The binder covers a patch formed by a helix and a neighbouring strand on its target, a BolA/IbaG family iron-sulfur metabolism protein from the PVC group of bacteria. The binder is a 69-residue minibinder.

Target sequence: MLQEIKNKIEAAVPGSAAYILDPMNDGQHLQALVVCAAFEGMPVFKQQQMVMAAIKDIFQTVHALGLKTFTPSKWQEVKNQYVN

Starting binder sequence: SDALLAAQMRSGVASVDAEEMTRADRREFLRLARRFRRWYERNGDPGYPDSFWRRFDRLVARVERLLRQ

A model of the two together, with the target as the first chain:
Amino acid sequence: MLQEIKNKIEAAVPGSAAYILDPMNDGQHLQALVVCAAFEGMPVFKQQQMVMAAIKDIFQTVHALGLKTFTPSKWQEVKNQYVN
Amino acid sequence: SDALLAAQMRSGVASVDAEEMTRADRREFLRLARRFRRWYERNGDPGYPDSFWRRFDRLVARVERLLRQ
């Protein structure tokens, strides 16, 4: 499930790296972190819409998902907060 | 789906900046936000805190104001 979501995002958003977290370890309350250079200069709303479109079908089985999108430079500043 | 719409609104309220949105993005955001509000009114409180709804309402109002300029 988590790998499938990661693969869907990375296929639909070329050049992106997706990190899918399941902090409750239940497969139902996920956090997606998506890094892509193409987000530079793009409004956050549009960044989020691109990713949500890629994974809309997961909501047949996943209850909740939080999404955060990053440029690579912003990701380098904050990644230790998420993945160490 | 309702879970998709909720995910879009939660993520949007957390991160979206109304000033950086295009006019097309603002219109689409309001379309989604109005659907979410109607869904919530029909189905009852899904357990979001009052602070979420205050932020949601402020964001919607800000987007509406910017769209009318």

The binder's first helix lies against target Gln48, Met52, Lys56 and Phe59 and reaches strand residue Leu67. Its following loop and second helix gather around target Phe45. Every structure here, like every gain, loss or tie, is a computational estimate rather than a measurement. Each trial makes replacements in the baseline, the best binder so far.

## Trial 1: Phe29Val + Leu32Val

Phe29 and Leu32, in the binder's second helix, both rest against target Phe45. The variant with valine at both is predicted to associate far less readily than the baseline. No reliable bound arrangement emerges. Shorter side chains may leave Phe45 uncovered or weaken the binder's own helix, though the two replacements cannot be judged separately.

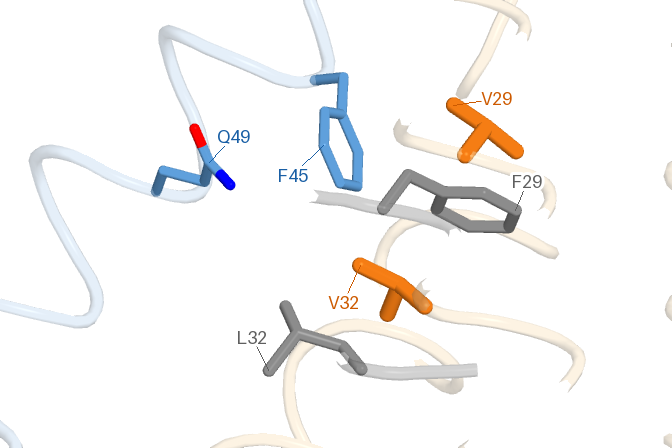
Phe29Val + Leu32Val beside target Phe45 and Gln49, with old side chains gray, new ones orange and target residues blue. Here and below, any dashes link polar atoms that lie close in one sampled model; some don't hold up in repeat predictions, and the text doesn't count them.

## Trial 2: Leu4Gly

Leu4, in the binder's first helix, lies against target Met52, Lys56 and Phe59. Compared with the baseline, Leu4Gly produces looser predicted binding. Glycine only grazes Met52 and Phe59. A new hydrogen bond from binder Ser15 to target Gln48 apparently cannot make up for the lost nonpolar surface.

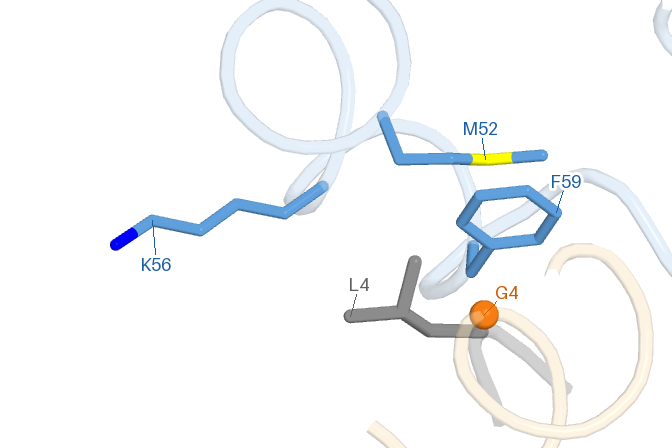
Leu4Gly with target Met52, Lys56 and Phe59.

## Trial 3: Arg10Met

Arg10, also in the first helix, just brushes target Ala64. Should the binder carry Arg10Met, its predicted affinity holds about steady. Methionine finds no lasting partner, although binder Ala7 now meets target Leu65. Position 10 seems peripheral, and the baseline keeps its arginine.

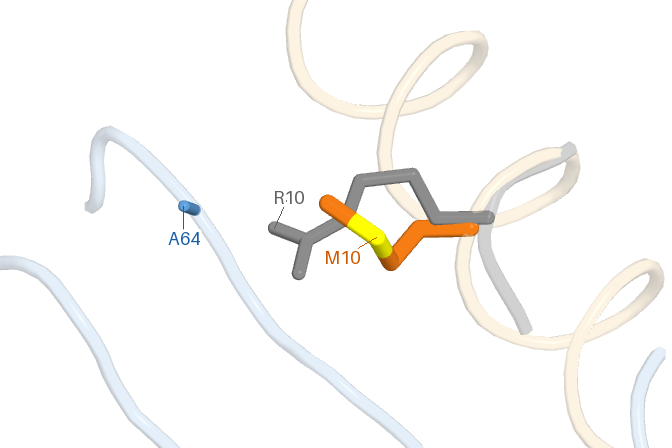
Arg10Met near target Ala64.

## Trial 4: Leu4Val

Here binder Leu4, which spans target Met52, Lys56 and Phe59, becomes valine. The model suggests that this leaves the binder holding the target less tightly. Valine retains Lys56 and Phe59 but loses Met52. Being nonpolar is apparently not enough at this position, where the side chain also needs reach.

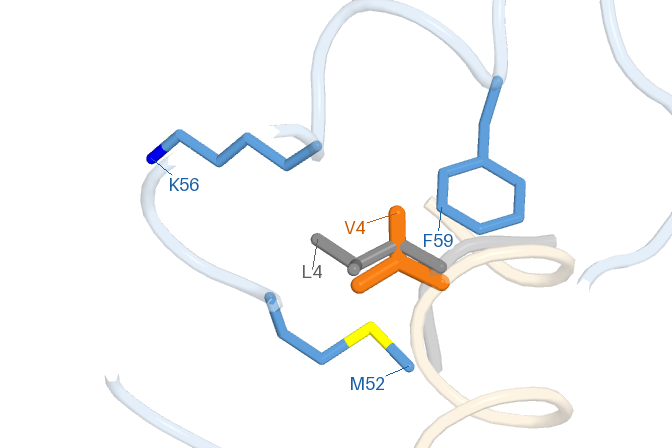
Leu4Val with target Met52, Lys56 and Phe59.

## Trial 5: Leu4Tyr

The same leucine, against target Met52, Lys56 and Phe59, now becomes tyrosine. This variant is predicted to associate more readily than the baseline, and takes its place. Tyrosine keeps all of leucine's partners, while binder Ala7 loses touch with Met52. A broad ring plausibly covers the methionine, the phenylalanine and the lysine's hydrocarbon stem more fully, which also fits the poorer showing of glycine and valine.

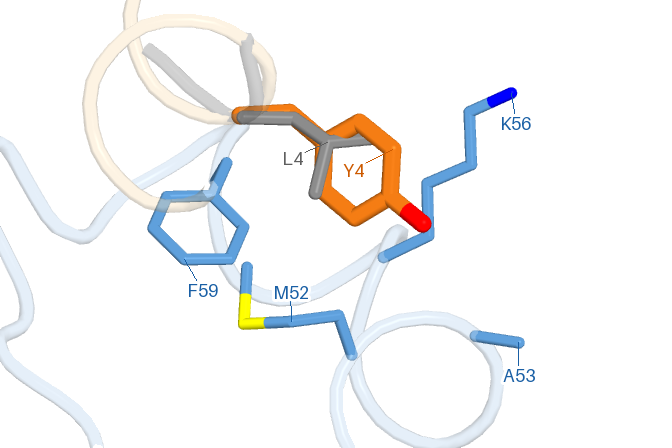
Leu4Tyr among target Met52, Ala53, Lys56 and Phe59.

## Trial 6: Val16Ile + Glu20Asp

In the binder's loop, Val16 touches target Phe45, while Glu20 sits against target Pro43 and hydrogen-bonds to the backbone of Val44. Together the replacements produce predicted binding roughly equivalent to the baseline's, and neither is kept. Ile16 still meets Phe45, and Asp20 meets Pro43 without the hydrogen bond. Preserving a branched nonpolar residue and a negative charge may be sufficient, though opposing effects could also cancel.

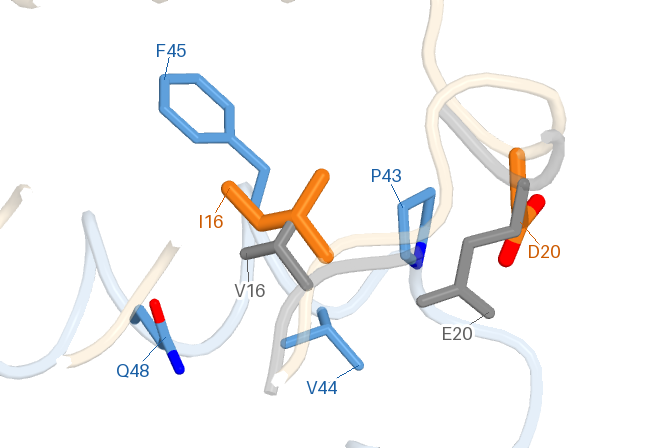
Val16Ile + Glu20Asp with target Pro43, Val44, Phe45 and Gln48.

## Trial 7: Ala3Gly + Thr22Ile

Ala3, early in the first helix, contacts target Phe59, whereas loop residue Thr22 has no consistent target partner. Should the binder carry both replacements, its affinity is expected to fall sharply. The modelled complex is too uncertain to read contacts from. Glycine removes a methyl group and tends to loosen helices, but isoleucine might equally disturb the loop.

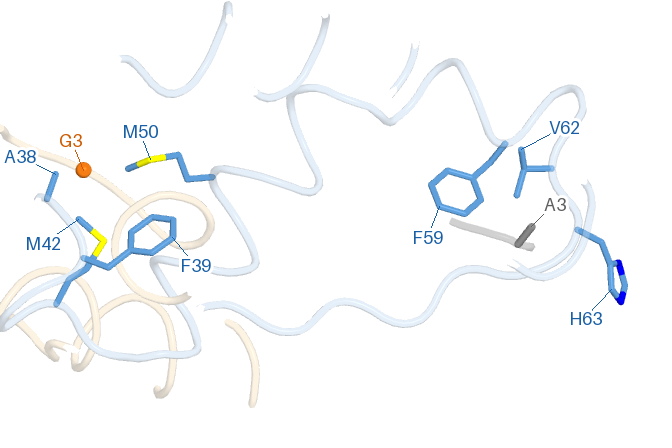
Ala3Gly, with the variant laid onto the baseline's pose, near target Phe59, Val62 and His63.

## Trial 8: Gln8Val + Glu20Lys

Gln8, in the first helix, hydrogen-bonds to target Gln49 and leans on Met52. Binder Glu20 contacts target Pro43 and the Val44 backbone. By prediction, this pair leaves the binder attached much less tightly. Val8 keeps Met52 but cannot bond to Gln49, and Lys20 hardly reaches Pro43. Binder Ser11 also stops packing against target Leu67, while Ser15 gains a bond to Gln48. Lost polar contacts at either replaced position could be responsible.

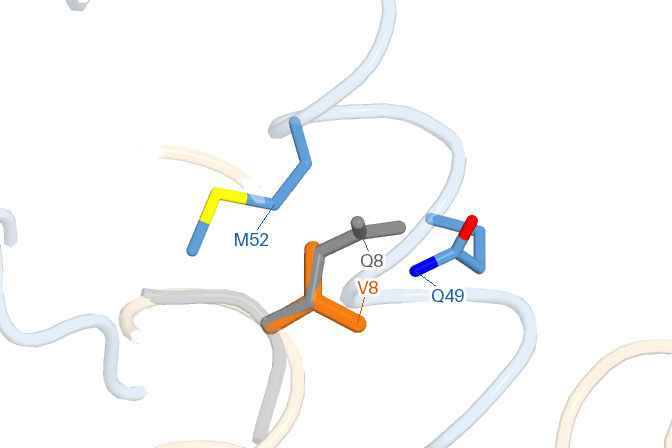
Gln8Val with target Gln49 and Met52.

## Trial 9: Ser11Tyr

Ser11, in the first helix, nestles against target Leu67 and hydrogen-bonds to its backbone, while its own backbone bonds to target Gln48. The Ser11Tyr variant is predicted to associate much less readily than the baseline. It has no dependable docked position. The ring is probably too bulky for the space between the binder's helix and the target's strand.

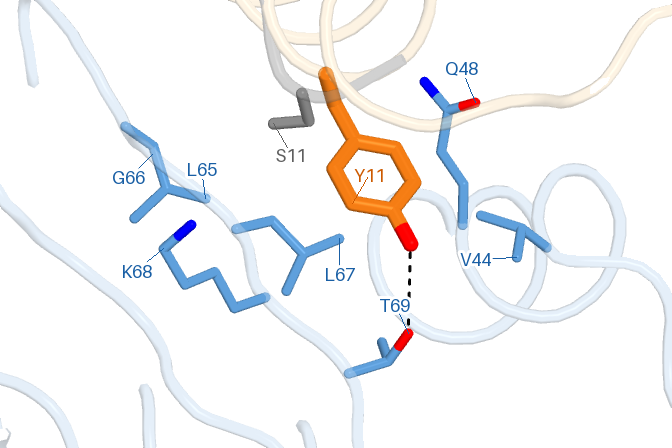
Ser11Tyr near target Gln48, Leu65, Gly66 and Leu67.

## Trial 10: Glu20Lys

Binder Glu20, which contacts target Pro43 and the Val44 backbone, is now replaced alone. Relative to the baseline, Glu20Lys produces far looser computed binding. Lysine only skims Pro43 and lacks the hydrogen bond, so this replacement could by itself account for trial 8. Val44 begins a target helix, where exposed backbone NH groups generally favor a negative neighbour. Since aspartate also lacks the bond yet is tolerated in trial 6, charge is the likelier explanation.

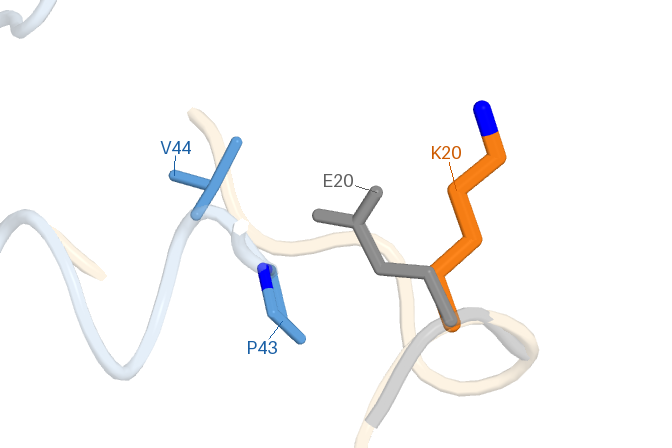
Glu20Lys beside target Pro43 and Val44.

## Trial 11: Val16Pro

Val16, in the binder's loop, rests on target Phe45. Should it become proline, predicted affinity falls. Proline makes no persistent target contact. Binder Asp17 now touches Val44 and bonds to the backbones of Val44 and Phe45, while Glu20 loses its bond to Val44. Proline's constrained backbone probably reshapes the loop, and the new hydrogen bonds do not appear to repay what is lost.

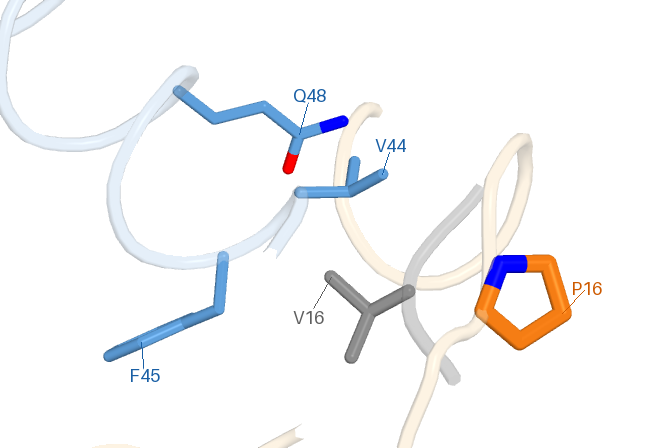
Val16Pro with target Val44, Phe45 and Gln48.

## Trial 12: Ser11Asn

Binder Ser11, hydrogen-bonded to target Gln48 and the Leu67 backbone, becomes asparagine. The computation suggests that this leaves the binder holding the target more tightly, and it becomes the baseline. Asn11 preserves serine's contacts, adds a hydrogen bond to the Leu65 backbone and lies against Gly66, although binder Gln8 leaves target Met52. An amide can both donate and accept hydrogen bonds, so it likely complements the strand's backbone without tyrosine's bulk.

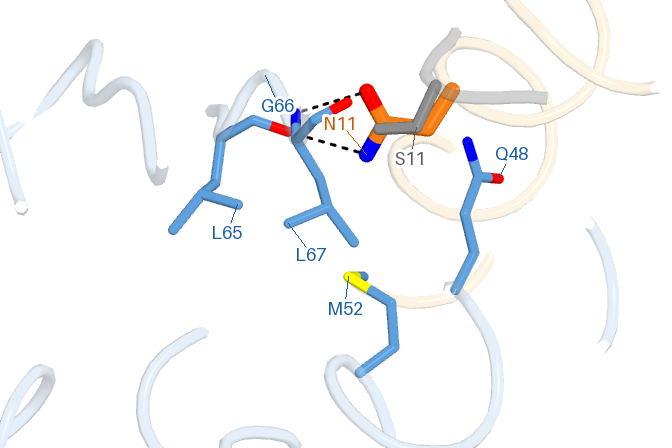
Ser11Asn with target Gln48, Leu65, Gly66 and Leu67.

## Trial 13: Ala3Ile + Met21Ile

Ala3, in the first helix, touches target Phe59, and Met21, in the loop, touches target Phe45. The variant with isoleucine at both is predicted to associate far less readily than the baseline. Ile3 adds a contact with target His63, but Ile21 only brushes Pro43 and Phe45. Hydrogen bonds from binder Gln8 and Glu20 disappear, and one from Ser15 to target Gln48 appears. Losing methionine's flexible reach may matter, though Ile3 could also shift the helix.

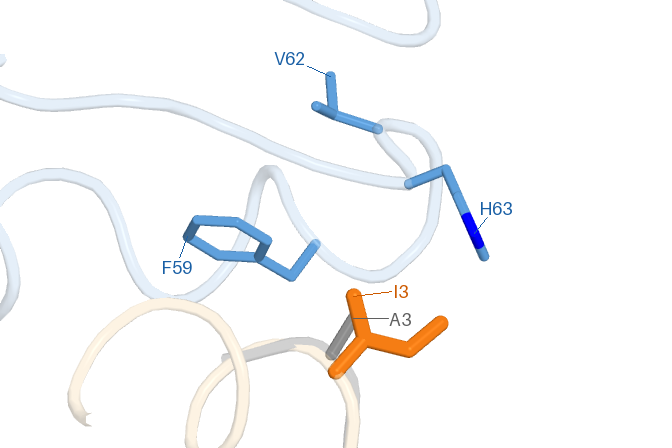
Ala3Ile near target Phe59, Val62 and His63.

## Trial 14: Leu32Trp

In the current baseline, second-helix Leu32 only lightly touches target Phe45 and Gln49. Leu32Trp produces much looser predicted binding by comparison. Tryptophan merely grazes Gln49. Binder Tyr4 and Gln8 lose hydrogen bonds to the target's Met52 backbone and Gln49, respectively, and Glu20 leaves Pro43, while Ser15 gains a bond to Gln48. Such scattered changes suggest that the large ring nudges the whole binder out of position.

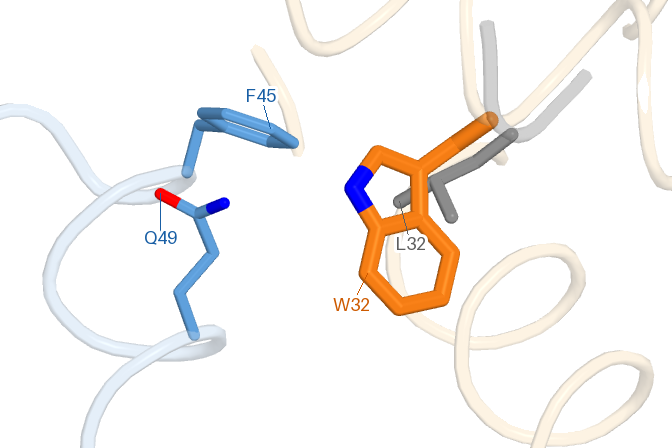
Leu32Trp with target Phe45 and Gln49.

## Trial 15: Gly12Ile + Ser15Asp

In the first helix, Gly12 bonds through its backbone to target Gln48, and Ser15 scarcely touches target Val44 and Gln48. Should the binder carry both replacements, its predicted affinity rises, and the pair enters the baseline. Ile12 keeps the backbone bond and reaches target Phe45, while Asp15 forms a salt bridge with target Lys68. Binder Val16 and Asp25 also settle against target Val44 and Lys46, respectively. Both added burial and charge pairing plausibly help, but their shares are unknown.

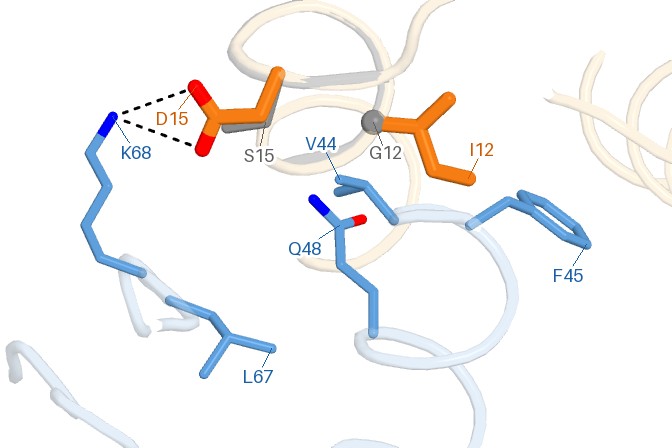
Gly12Ile + Ser15Asp with target Val44, Phe45, Gln48, Leu67 and Lys68.

## Trial 16: Val16Ile + Glu28Lys

Binder Val16 now contacts target Val44 and Phe45, and Glu28, in the second helix, lies against Phe45. These replacements are expected to leave the binder less tightly bound. Both new side chains keep the old contacts, Ile16 adds target Gln48, and binder Tyr4 bonds to the target's Ala53 backbone. However, binder Asp25 loses its packing and salt bridge with target Lys46. Lys28 may repel Lys46 or compete for Asp25, though neither replacement is tested alone.

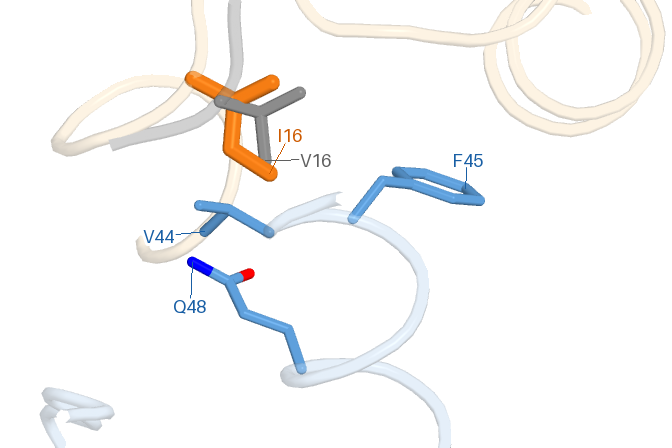
Val16Ile with target Val44, Phe45 and Gln48.

## Trial 17: Val16Leu

Binder Val16, against target Val44 and Phe45, becomes leucine. This variant is predicted to associate far less readily than the baseline. Leucine keeps Phe45 but loses Val44, and binder Asp25 no longer packs against target Lys46. New contacts from binder Tyr4 to target Ala53 and from Gln8 to Met52 seem not to compensate. The loop may need a side chain that branches next to the backbone, as valine and isoleucine do and leucine and proline do not.

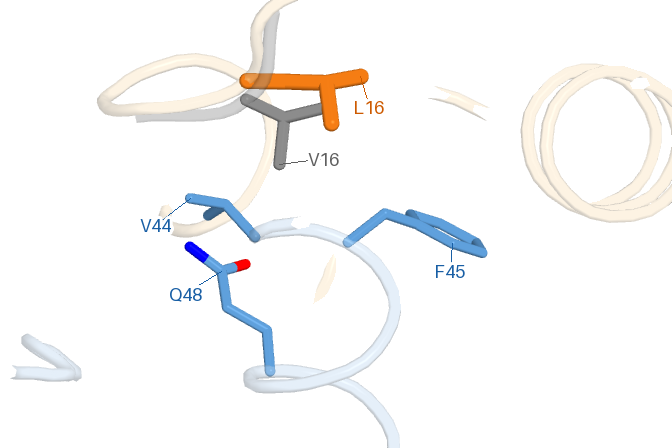
Val16Leu with target Val44, Phe45 and Gln48.

## The resulting design

The best design comes from trial 15 and carries Leu4Tyr + Ser11Asn + Gly12Ile + Ser15Asp. It is predicted to bind far better than the starting design, and its interface is modelled with confidence.

Final binder sequence: SDAYLAAQMRNIVADVDAEEMTRADRREFLRLARRFRRWYERNGDPGYPDSFWRRFDRLVARVERLLRQ

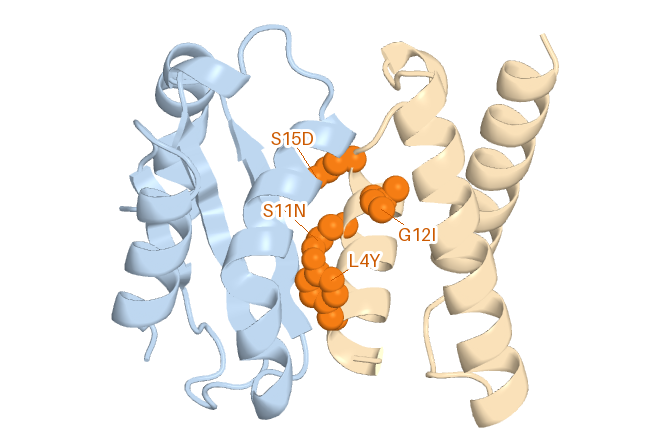
The whole final complex, with the target pale blue, the binder pale orange and side chains that differ from the start as orange spheres.

## What this target wants

The predictions favor a nonpolar cradle around target Phe45, built from binder Ile12, Val16, Met21, Phe29 and Leu32 and flanked by Asp25 and Glu28. Over target Met52, Lys56 and Phe59 they favor a large aromatic residue at binder position 4, where tyrosine also bonds to the Met52 backbone, with Ala3 and Ala7 alongside.

The favored polar contacts are a compact amide at binder position 11 for the target's Leu65 and Leu67 backbone, Gln8 for target Gln49, and acids at binder positions 15 and 25 for target Lys68 and Lys46. An acid also looks preferable at position 20, although Glu20 is not among the final model's clear contacts.

In the binder, the predictions argue against small residues at position 4, bulky rings at 11 or 32, proline or leucine at 16, and lysine at 20. On the weaker evidence of paired replacements, they also discourage shortening Phe29 and Leu32, replacing Ala3 or Met21, and putting a positive charge at position 28.